The target is the histidine kinase domain of phytochrome A type 4, a light receptor from oat (Avena sativa). Its binding site is a largely helical surface on which nonpolar side chains are interspersed with polar and charged ones.

The target sequence is: YMRHAINNPLSGMLYSRKALKNTDLNEEQMKQIHVGDNCHHQINKILADLDQDSISEKSSCLDLEMAEFVFQDVVVAAVSQVLITCQGKGIRISCNLPERFMKQSVYGDGVRLQQILSDFLFISVKFSPVGGSVEISSKLTKNSIGENLHLIDLELRIKHQGLGVPAELMEQMFEEDNKEQSDEGLGLLVSRKLLRLMNGDVRHLREAGVSTFILTAELAS

The starting design, a 66-residue minibinder with three helices, is: RKELAEFALENFKELIKKASGFPPRYYVLFFQAFASIYMALKDDDDDDDDEFKEVAQKVLDKVNER

Here is the predicted structure of the unmutated complex.
């Protein structure tokens, strides 16, 4: 399998990160190491999905692993993944998120949310014009369902300049049995399935010269 | 420290060679897992940028191949 072929180099990179944690790193260096750890977690989840031969990336057997996480960690790790493609096109990414929201601890599947955000950011950067910009904004709405139990409705908006995402790619996101899916379309399809498991969905808006993905999910607090 | 960064670079080069069957969108994820190590050890504008830039360009080439 492809997983077996890459296990050794993946372990080597993990070794380097673990060894570096045992040295005297400043706060900024430790932040970089933590981004790498979060990306490694995402890799492990994807490889676990693929390692089950009865489960493809588009499998209906996708499950959530619920845990406490800080929303900022998800955003930083997802943005970091697309920075190389941003540099190649001169694209700026900006985050218009309230500081209180970024530091909030929530309950959900942070690794899968990171995967979803990275996939939509990848597409947004790919179809942005050279020198364009991508903006991430969010809204959290709390709903009480018990004395000490709150649901959080998350809305993420990823806005980018340009003509938008091709219609064929958008169709792939909504069609499970599309045999001609591209790699990007399959990623969007899986991300939509994950959002649906989180009681959310994705919408796409096109207005003159701007394309916006609107992602919704339900978290707890 | 530089020895750990060089070890990570060699393993990332091997990863990219062995991951040729993976979807191109995962190459940026693999790259960021590696680049975090390099960015953590970058003390200043050191002369080692050329090798990092070469690897970064390989990732971009793979992503653009589709």
């Amino acid at each position: 399998y492809m997983r077996h072929a890459i296990n050794n180099p993946l372990s080597g990179m993990l070794y380097s990160r673990k060894a570096l944690k045992n040295t005297d790193l400043n706060e900024e260096q430790m932040k970089q190491i933590h981004v790498g750890d979060n990306c490694h977690h995402q890799i492990n989840k994807i490889l676990a999905d693929l390692d089950q031969d009865s489960i493809s990336e588009k499998s209906s057997c996708l499950d959530l692993e619920m845990a406490e996480f800080v929303f900022q960690d998800v955003v930083v790790a997802a943005v970091s993944q697309v920075l190389i493609t941003c540099q190649g096109k001169g694209i700026r990414i900006s985050c218009n998120l309230p500081e209180r929201f970024m530091k909030q601890s929530v309950y959900g599947d942070g690794v899968r949310l990171q995967q979803i955000l990275s996939d939509f950011l990848f597409i947004s950067v790919k179809f942005s014009p050279v020198g364009g910009s991508v903006e991430i904004s969010s809204k959290l709405t709390k709903n009480s369902i018990g004395e000490n139990l709150h649901l959080i409705d998350l809305e993420l908006r990823i806005k980018h300049q340009g003509l938008g995402v091709p219609a064929e790619l958008m169709e792939q996101m909504f069609e499970e049995d599309n045999k001609e899916q591209s790699d990007e379309g399959l990623g969007l399809l899986v991300s939509r399935k994950l959002l649906r498991l989180m009681n959310g969905d994705v919408r796409h808006l096109r207005e003159a010269g701007v394309s916006t993905f609107i992602l919704t999910a339900e978290l707890a607090s | 420290r530089k020895e750990l960064a060089e070890f990570a670079l060699e393993n990332f080069k091997e990863l990219i060679k062995k991951a040729s069957g993976f979807p191109p969108r995962y190459y940026v994820l693999f790259f960021q897992a590696f680049a975090s190590i390099y960015m953590a050890l970058k003390d200043d504008d050191d002369d080692d940028d050329d090798e990092f830039k070469e690897v970064a360009q390989k990732v971009l080439d793979k992503v653009n191949e589709r």

All structures described here, like every gain, loss or lack of effect, are computational estimates rather than measurements. Each design applies edits to the current lead, the best binder so far, which is initially the starting design.

The pair P23K and L60H is predicted to be very harmful. In the current lead, Pro23 sits in the loop before helix 2 against target Asp183, and Leu60 of helix 3 touches target Ile84. The edited binder cannot be placed reliably. Loss of loop rigidity or of nonpolar packing could be responsible.

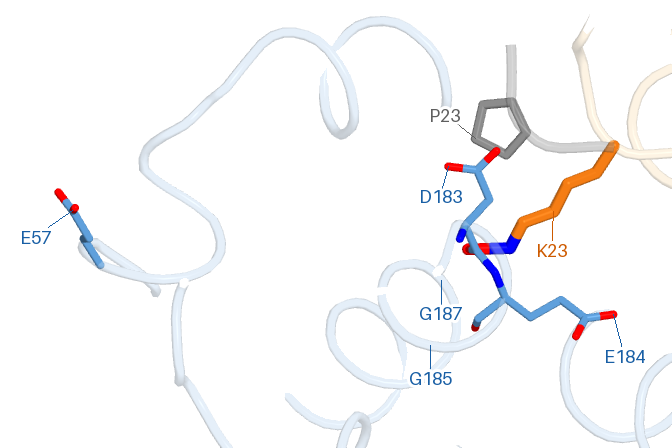
P23K is shown near target Asp183 and Glu184, with the old side chain gray, the new one orange and target residues blue. Only one of the repeated predictions is pictured each time, with dashes for its possible hydrogen bonds; a bond that most other predictions lack is treated as absent in the text.

R1D with F22Y is strongly disfavored by the calculation. The binder's Arg1 hydrogen-bonds to target Thr23 and the Asp24 backbone, while its loop residue Phe22 lies against target Met2, Ile6 and Leu47. No dependable complex emerges after the edits, though placing a negative charge near target Asp24 is a plausible liability.

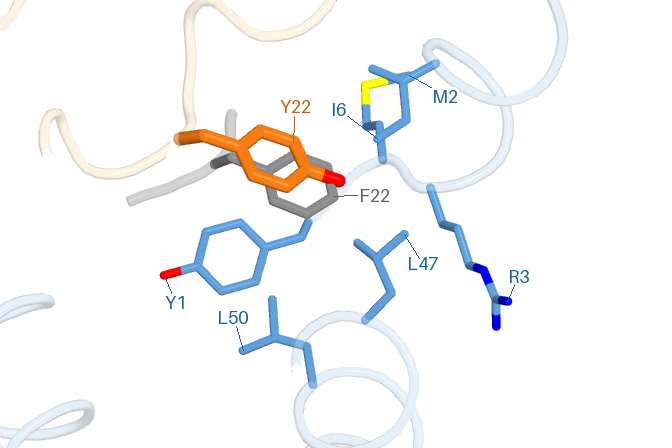
F22Y is shown with target Met2, Arg3, Ile6 and Leu47.

Combining F22Y with R66S is predicted to strengthen binding, and this design becomes the current lead. Tyr22 retains the ring's packing and adds a hydrogen bond to the backbone of target Arg3. At the binder's C-terminus, Ser66 gives up a salt bridge to target Glu184 but removes a positive charge beside target Lys126. Either change may help, and the tolerance of tyrosine here casts suspicion on Asp1 in the preceding design.

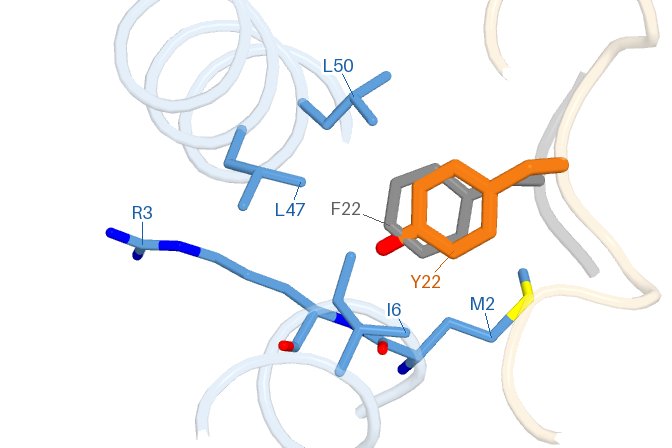
F22Y is shown among target Arg3, Ile6, Leu47 and Leu50.

L4W and V63F together are predicted to weaken binding greatly. In helix 1, Trp4 keeps leucine's contacts with target Ser16, Ala19 and Leu20 and reaches Tyr15, which the binder's Phe7 no longer touches. In helix 3, Phe63 adds target Lys126 to Thr85 and Phe122, while binder Val28 shifts from target Ile84 to Thr85. The larger rings may disturb their neighbors' packing.

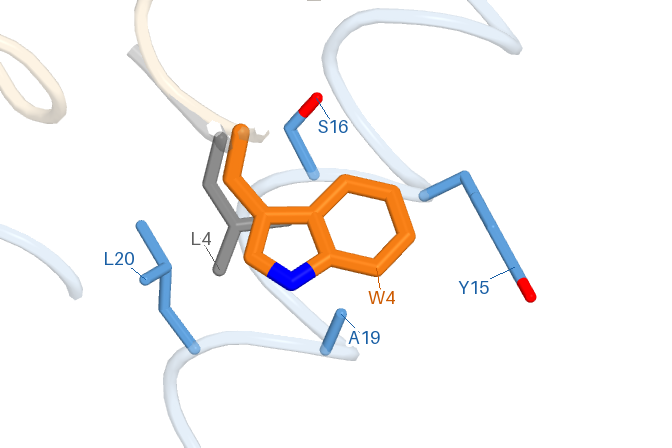
L4W is shown beside target Tyr15, Ser16, Ala19 and Leu20.

The calculation heavily disfavors K18Y with S36Q. Lys18 of helix 1 rests on target Ala5, and Ser36 of helix 2 only grazes target Arg17, Gln32, Ile33 and Gly36. The new design has no reliable bound arrangement. Glutamine may need more room than serine's position offers, although the tyrosine could also be at fault.

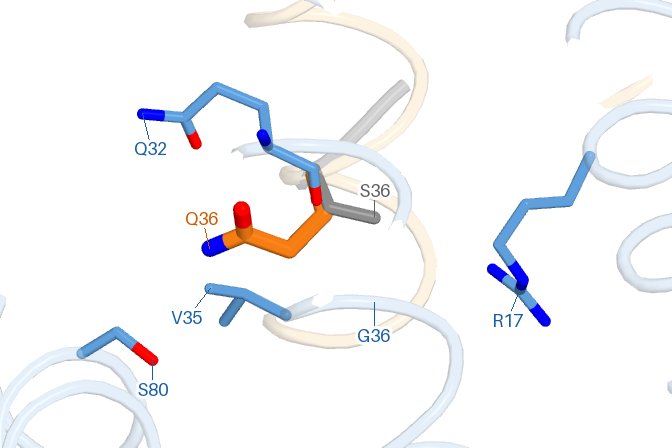
S36Q is shown with target Arg17, Gln32, Val35 and Gly36.

The reversion Y22F, together with A56Q, is predicted to diminish binding. Gln56 in helix 3 packs against target Ile84, which alanine scarcely reaches, and hydrogen-bonds to target Gln87. Phe22, however, loses the bond to the target's Arg3 backbone, and binder Phe30 and Leu60 lose target Ile6 and Thr85, respectively. This is consistent with a useful tyrosine hydroxyl, without isolating its effect.

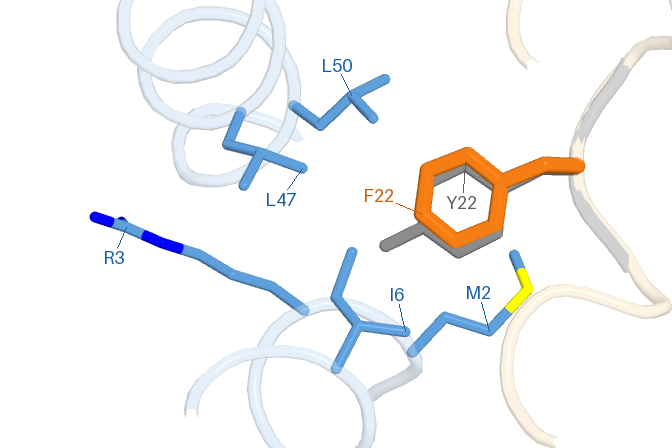
Y22F is shown near target Met2, Arg3, Ile6 and Leu47.

A design carrying K18A and A33F is predicted to weaken binding sharply. Ala18 still meets target Ala5 and adds Ile6. In helix 2, Ala33 makes only a backbone hydrogen bond to target Arg17; Phe33 loses it and presses among target Leu10, Met13, Cys39, His40 and Ile43. Binder Leu4 and Leu15 meanwhile lose target Leu20 and Leu10, suggesting that the ring is accommodated at the expense of helix 1.

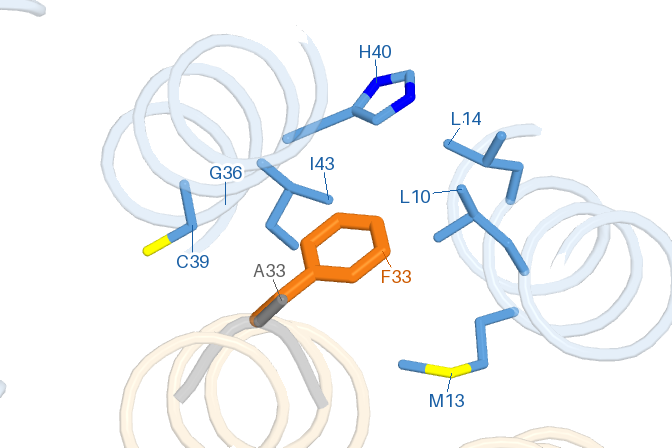
A33F is shown among target Leu10, Met13, Cys39, His40 and Ile43.

Y26F with A33D is predicted to be harmful. Phe26 in helix 2 keeps target Ile46 and adds Leu50. Asp33 retains the backbone bond and gains a salt bridge to target Arg17 and a hydrogen bond to His40, but binder Leu4, Leu15 and Tyr22 each lose some packing. The new polar interactions may not repay the cost of removing a carboxylate from water.

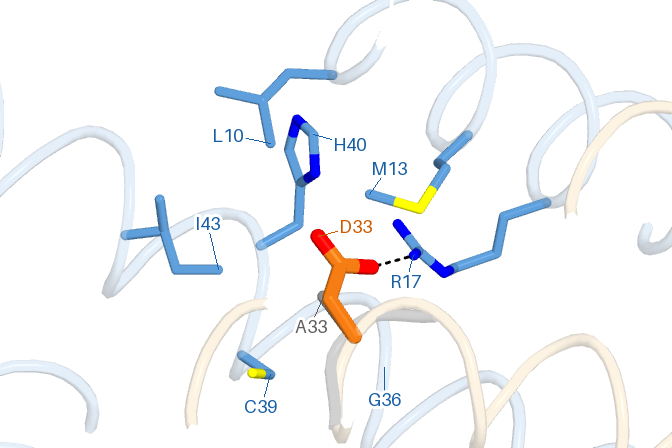
A33D is shown with target Met13, Arg17, His40 and Ile43.

The edits A19G and S36D are strongly disfavored by the calculation. The binder's loop residue Ala19 only brushes target Ile6, and Ser36 is also lightly engaged, yet their replacement leaves no trustworthy complex. Glycine may loosen the loop, and aspartate may bring unwanted bulk and charge close to the target helix.

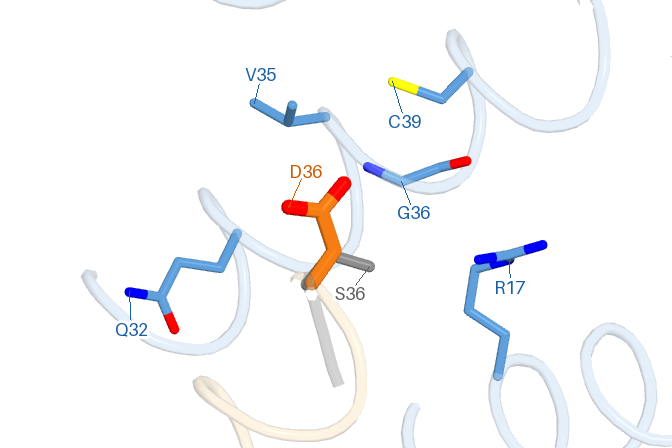
S36D is shown beside target Arg17, Gln32, Val35 and Gly36.

Introducing F7W and Y26W is predicted to diminish binding substantially. Phe7 of helix 1 lies against target Gly12 and Tyr15, which Trp7 hardly touches. Trp26 extends beyond target Ile46 to Leu47 and Leu50, while binder Tyr22 loses Leu47 and binder Arg25 loses its bond to the target's Asp183 backbone. Added bulk again appears to displace existing interactions.

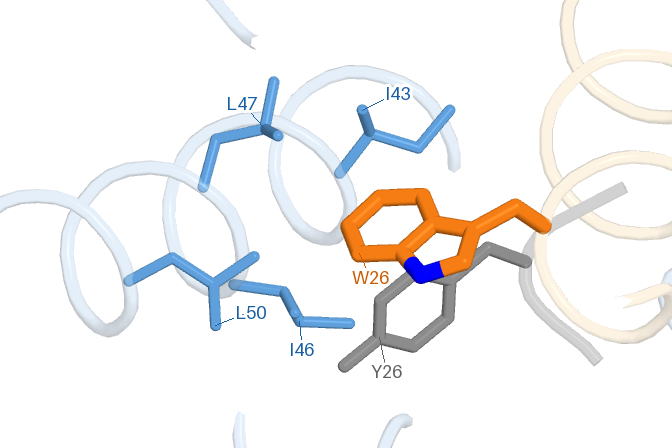
Y26W is shown with target Ile43, Ile46, Leu47 and Leu50.

R1L paired with I37Q is predicted to be very harmful. In the current lead, Arg1 touches target Leu20 and bonds to the Asp24 backbone, and Ile37 of helix 2 lies against target Arg17. The edited binder's placement is too uncertain to interpret, but glutamine may substitute poorly for a nonpolar side chain here.

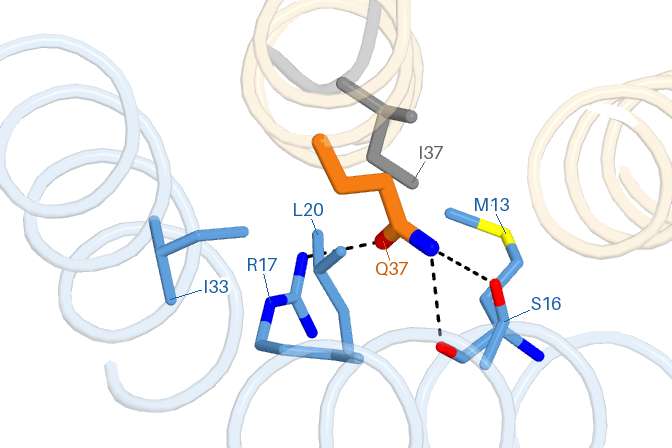
I37Q is shown near target Met13, Ser16, Arg17 and Leu20.

R1M with V28P is predicted to boost binding, and both edits pass into the current lead. Met1 trades arginine's contacts for packing on target Thr23. Pro28 keeps target Phe122 but releases Ile84. Elsewhere, binder Tyr22 gains target Leu50 and binder Ile37 gains target Met13 and Ser16, although other packing on Met13 and a salt bridge from binder Arg25 to target Asp119 disappear. Proline is often accommodated near the start of a helix and may adjust how helix 2 sits, but neither edit can be credited alone.

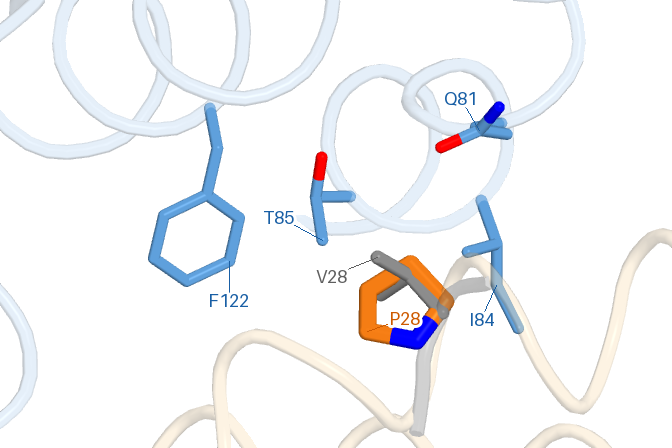
V28P is shown with target Gln81, Ile84, Thr85 and Phe122.

V55L and A56E, both in helix 3, are predicted to be harmless but offer no clear gain, so the current lead stands. Position 55 has no persistent target contact with either side chain. Glu56 packs more fully on target Ile84 than alanine does, and binder Pro28 also reaches Ile84. Extra contact there evidently need not improve the prediction.

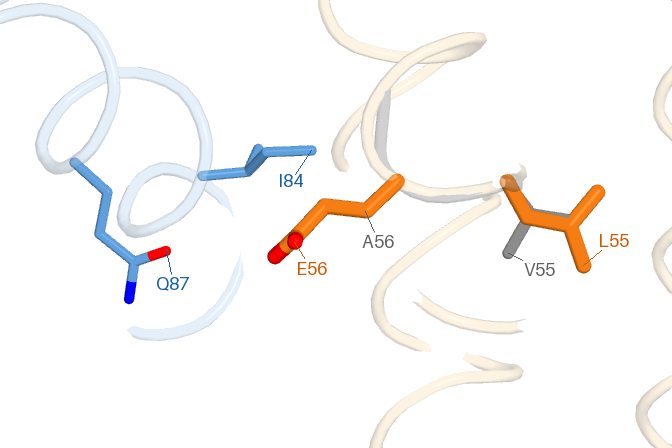
A56E and V55L are shown with target Ile84 and Gln87.

The calculation strongly disfavors L29I with A40Q, both in helix 2. Leu29 fits among target Cys39, Gln42, Ile43 and Gln81, whereas isoleucine, which branches nearer the backbone, loses Cys39. Gln40 still hydrogen-bonds to target Gln29 but exchanges Ile33 for Leu20, from which binder Leu4 is lost. Either an altered fit at 29 or crowding at 40 could explain the result.

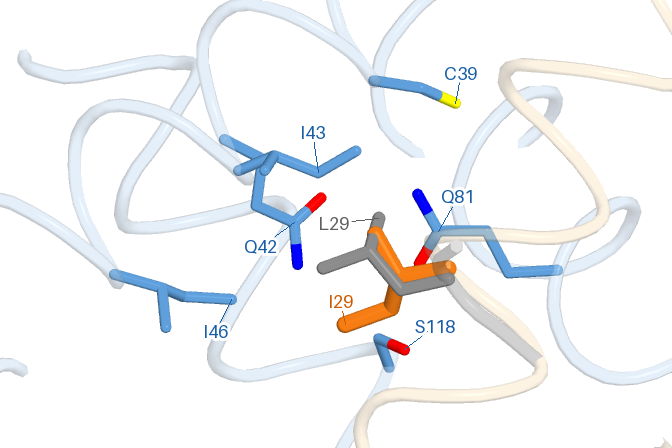
L29I is shown among target Cys39, Gln42, Ile43 and Gln81.

F7L with Q32A leaves predicted binding about the same and is not carried forward. Leu7 keeps target Tyr15 but loses Gly12. In helix 2, the binder's Gln32 touches target Val35, Cys39, Ser80 and Gln81, of which alanine retains only Gln81. The lost contacts seem to contribute little, unless the two edits offset each other.

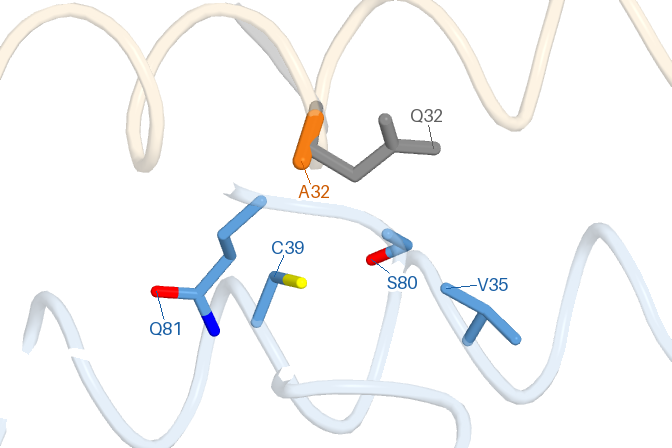
Q32A is shown beside target Val35, Cys39, Ser80 and Gln81.

Together, K18W and S36Q are predicted to weaken binding severely. In the current lead, Lys18 touches target Ala5 and Ser36 hydrogen-bonds to the backbone of target Gln32. As with each earlier replacement of Ser36, no credible complex results. This suggests a need for a small residue, although an edit at 18 or 19 accompanies every case.

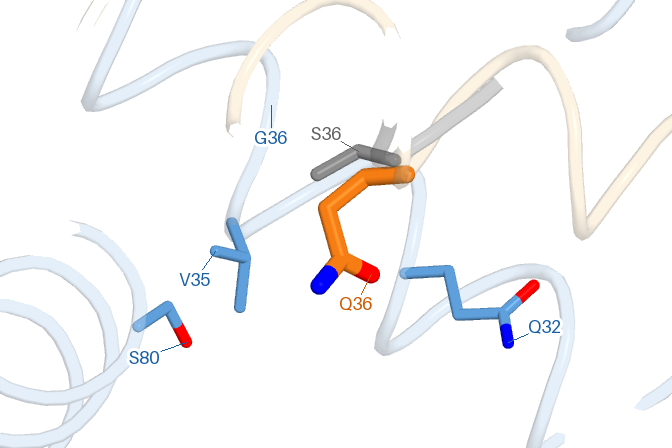
S36Q is shown near target Gln32, Val35, Gly36 and Ser80.

Y26R combined with L29Y is predicted to be highly harmful. The binder's Tyr26 covers target Ile46, next to the patch around target Ile43 occupied by binder Leu29. The new contacts cannot be assigned with confidence, but a charge over nonpolar surface and a large ring in leucine's place are both plausible causes.

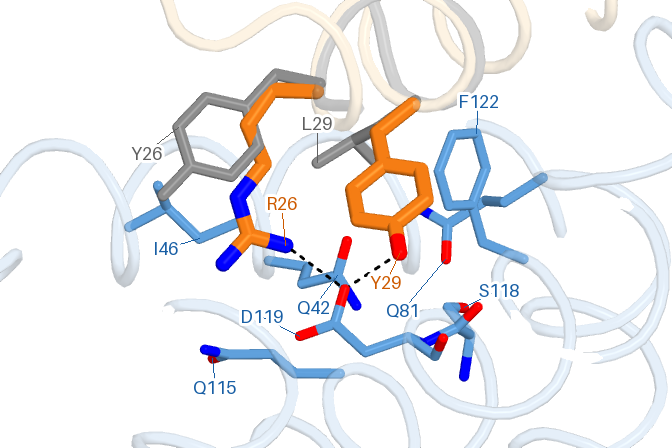
L29Y and Y26R are shown with target Gln42, Ile46, Gln81, Asp119 and Phe122.

The best design overall carries R1M, F22Y, V28P and R66S. It is strongly favored over the start by the calculation, and its interface is predicted with confidence.

Its sequence is: MKELAEFALENFKELIKKASGYPPRYYPLFFQAFASIYMALKDDDDDDDDEFKEVAQKVLDKVNES

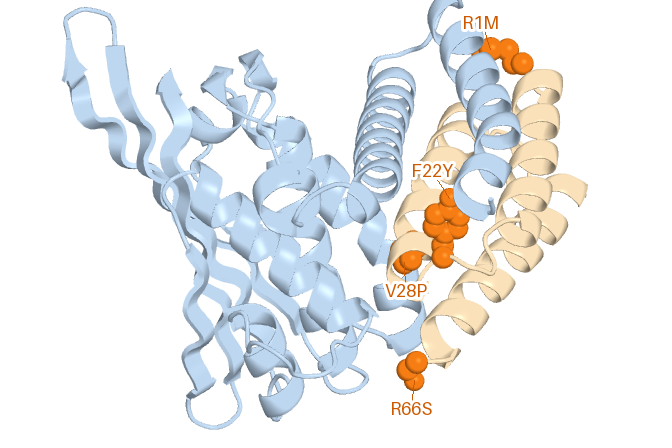
The final complex is shown with the target pale blue, the binder pale orange and side chains that differ from the start as orange spheres.

Against this target, the predictions favor closely fitted, mostly nonpolar side chains. On binder helix 1, Leu4, Phe7, Phe12 and Leu15 cover the target helix running from Ile6 to Leu20. On helix 2, Tyr26, Leu29 and Phe30 cover the region of target Ile43 and Ile46, and Ile37 meets target Met13 and Arg17. Binder Pro28, Phe31, Val59, Leu60 and Val63 engage target Ile84 or Phe122. The favored combination also has tyrosine at 22, against target Ile6, Leu47 and Leu50, and uncharged side chains at both termini. Binder positions 7, 32, 55 and 56 appear to allow some variation.

The predictions also favor keeping binder Ala33, Ser36 and Ala40 small, where hydrogen bonds involving backbone atoms link the two proteins. They disfavor designs with larger aromatic residues at 4, 7, 18, 26, 29, 33 or 63, or with new charges at 23, 26, 33 or 36, though these preferences are inferred from paired edits. Added contacts are a poor guide when they come at the cost of packing already in place.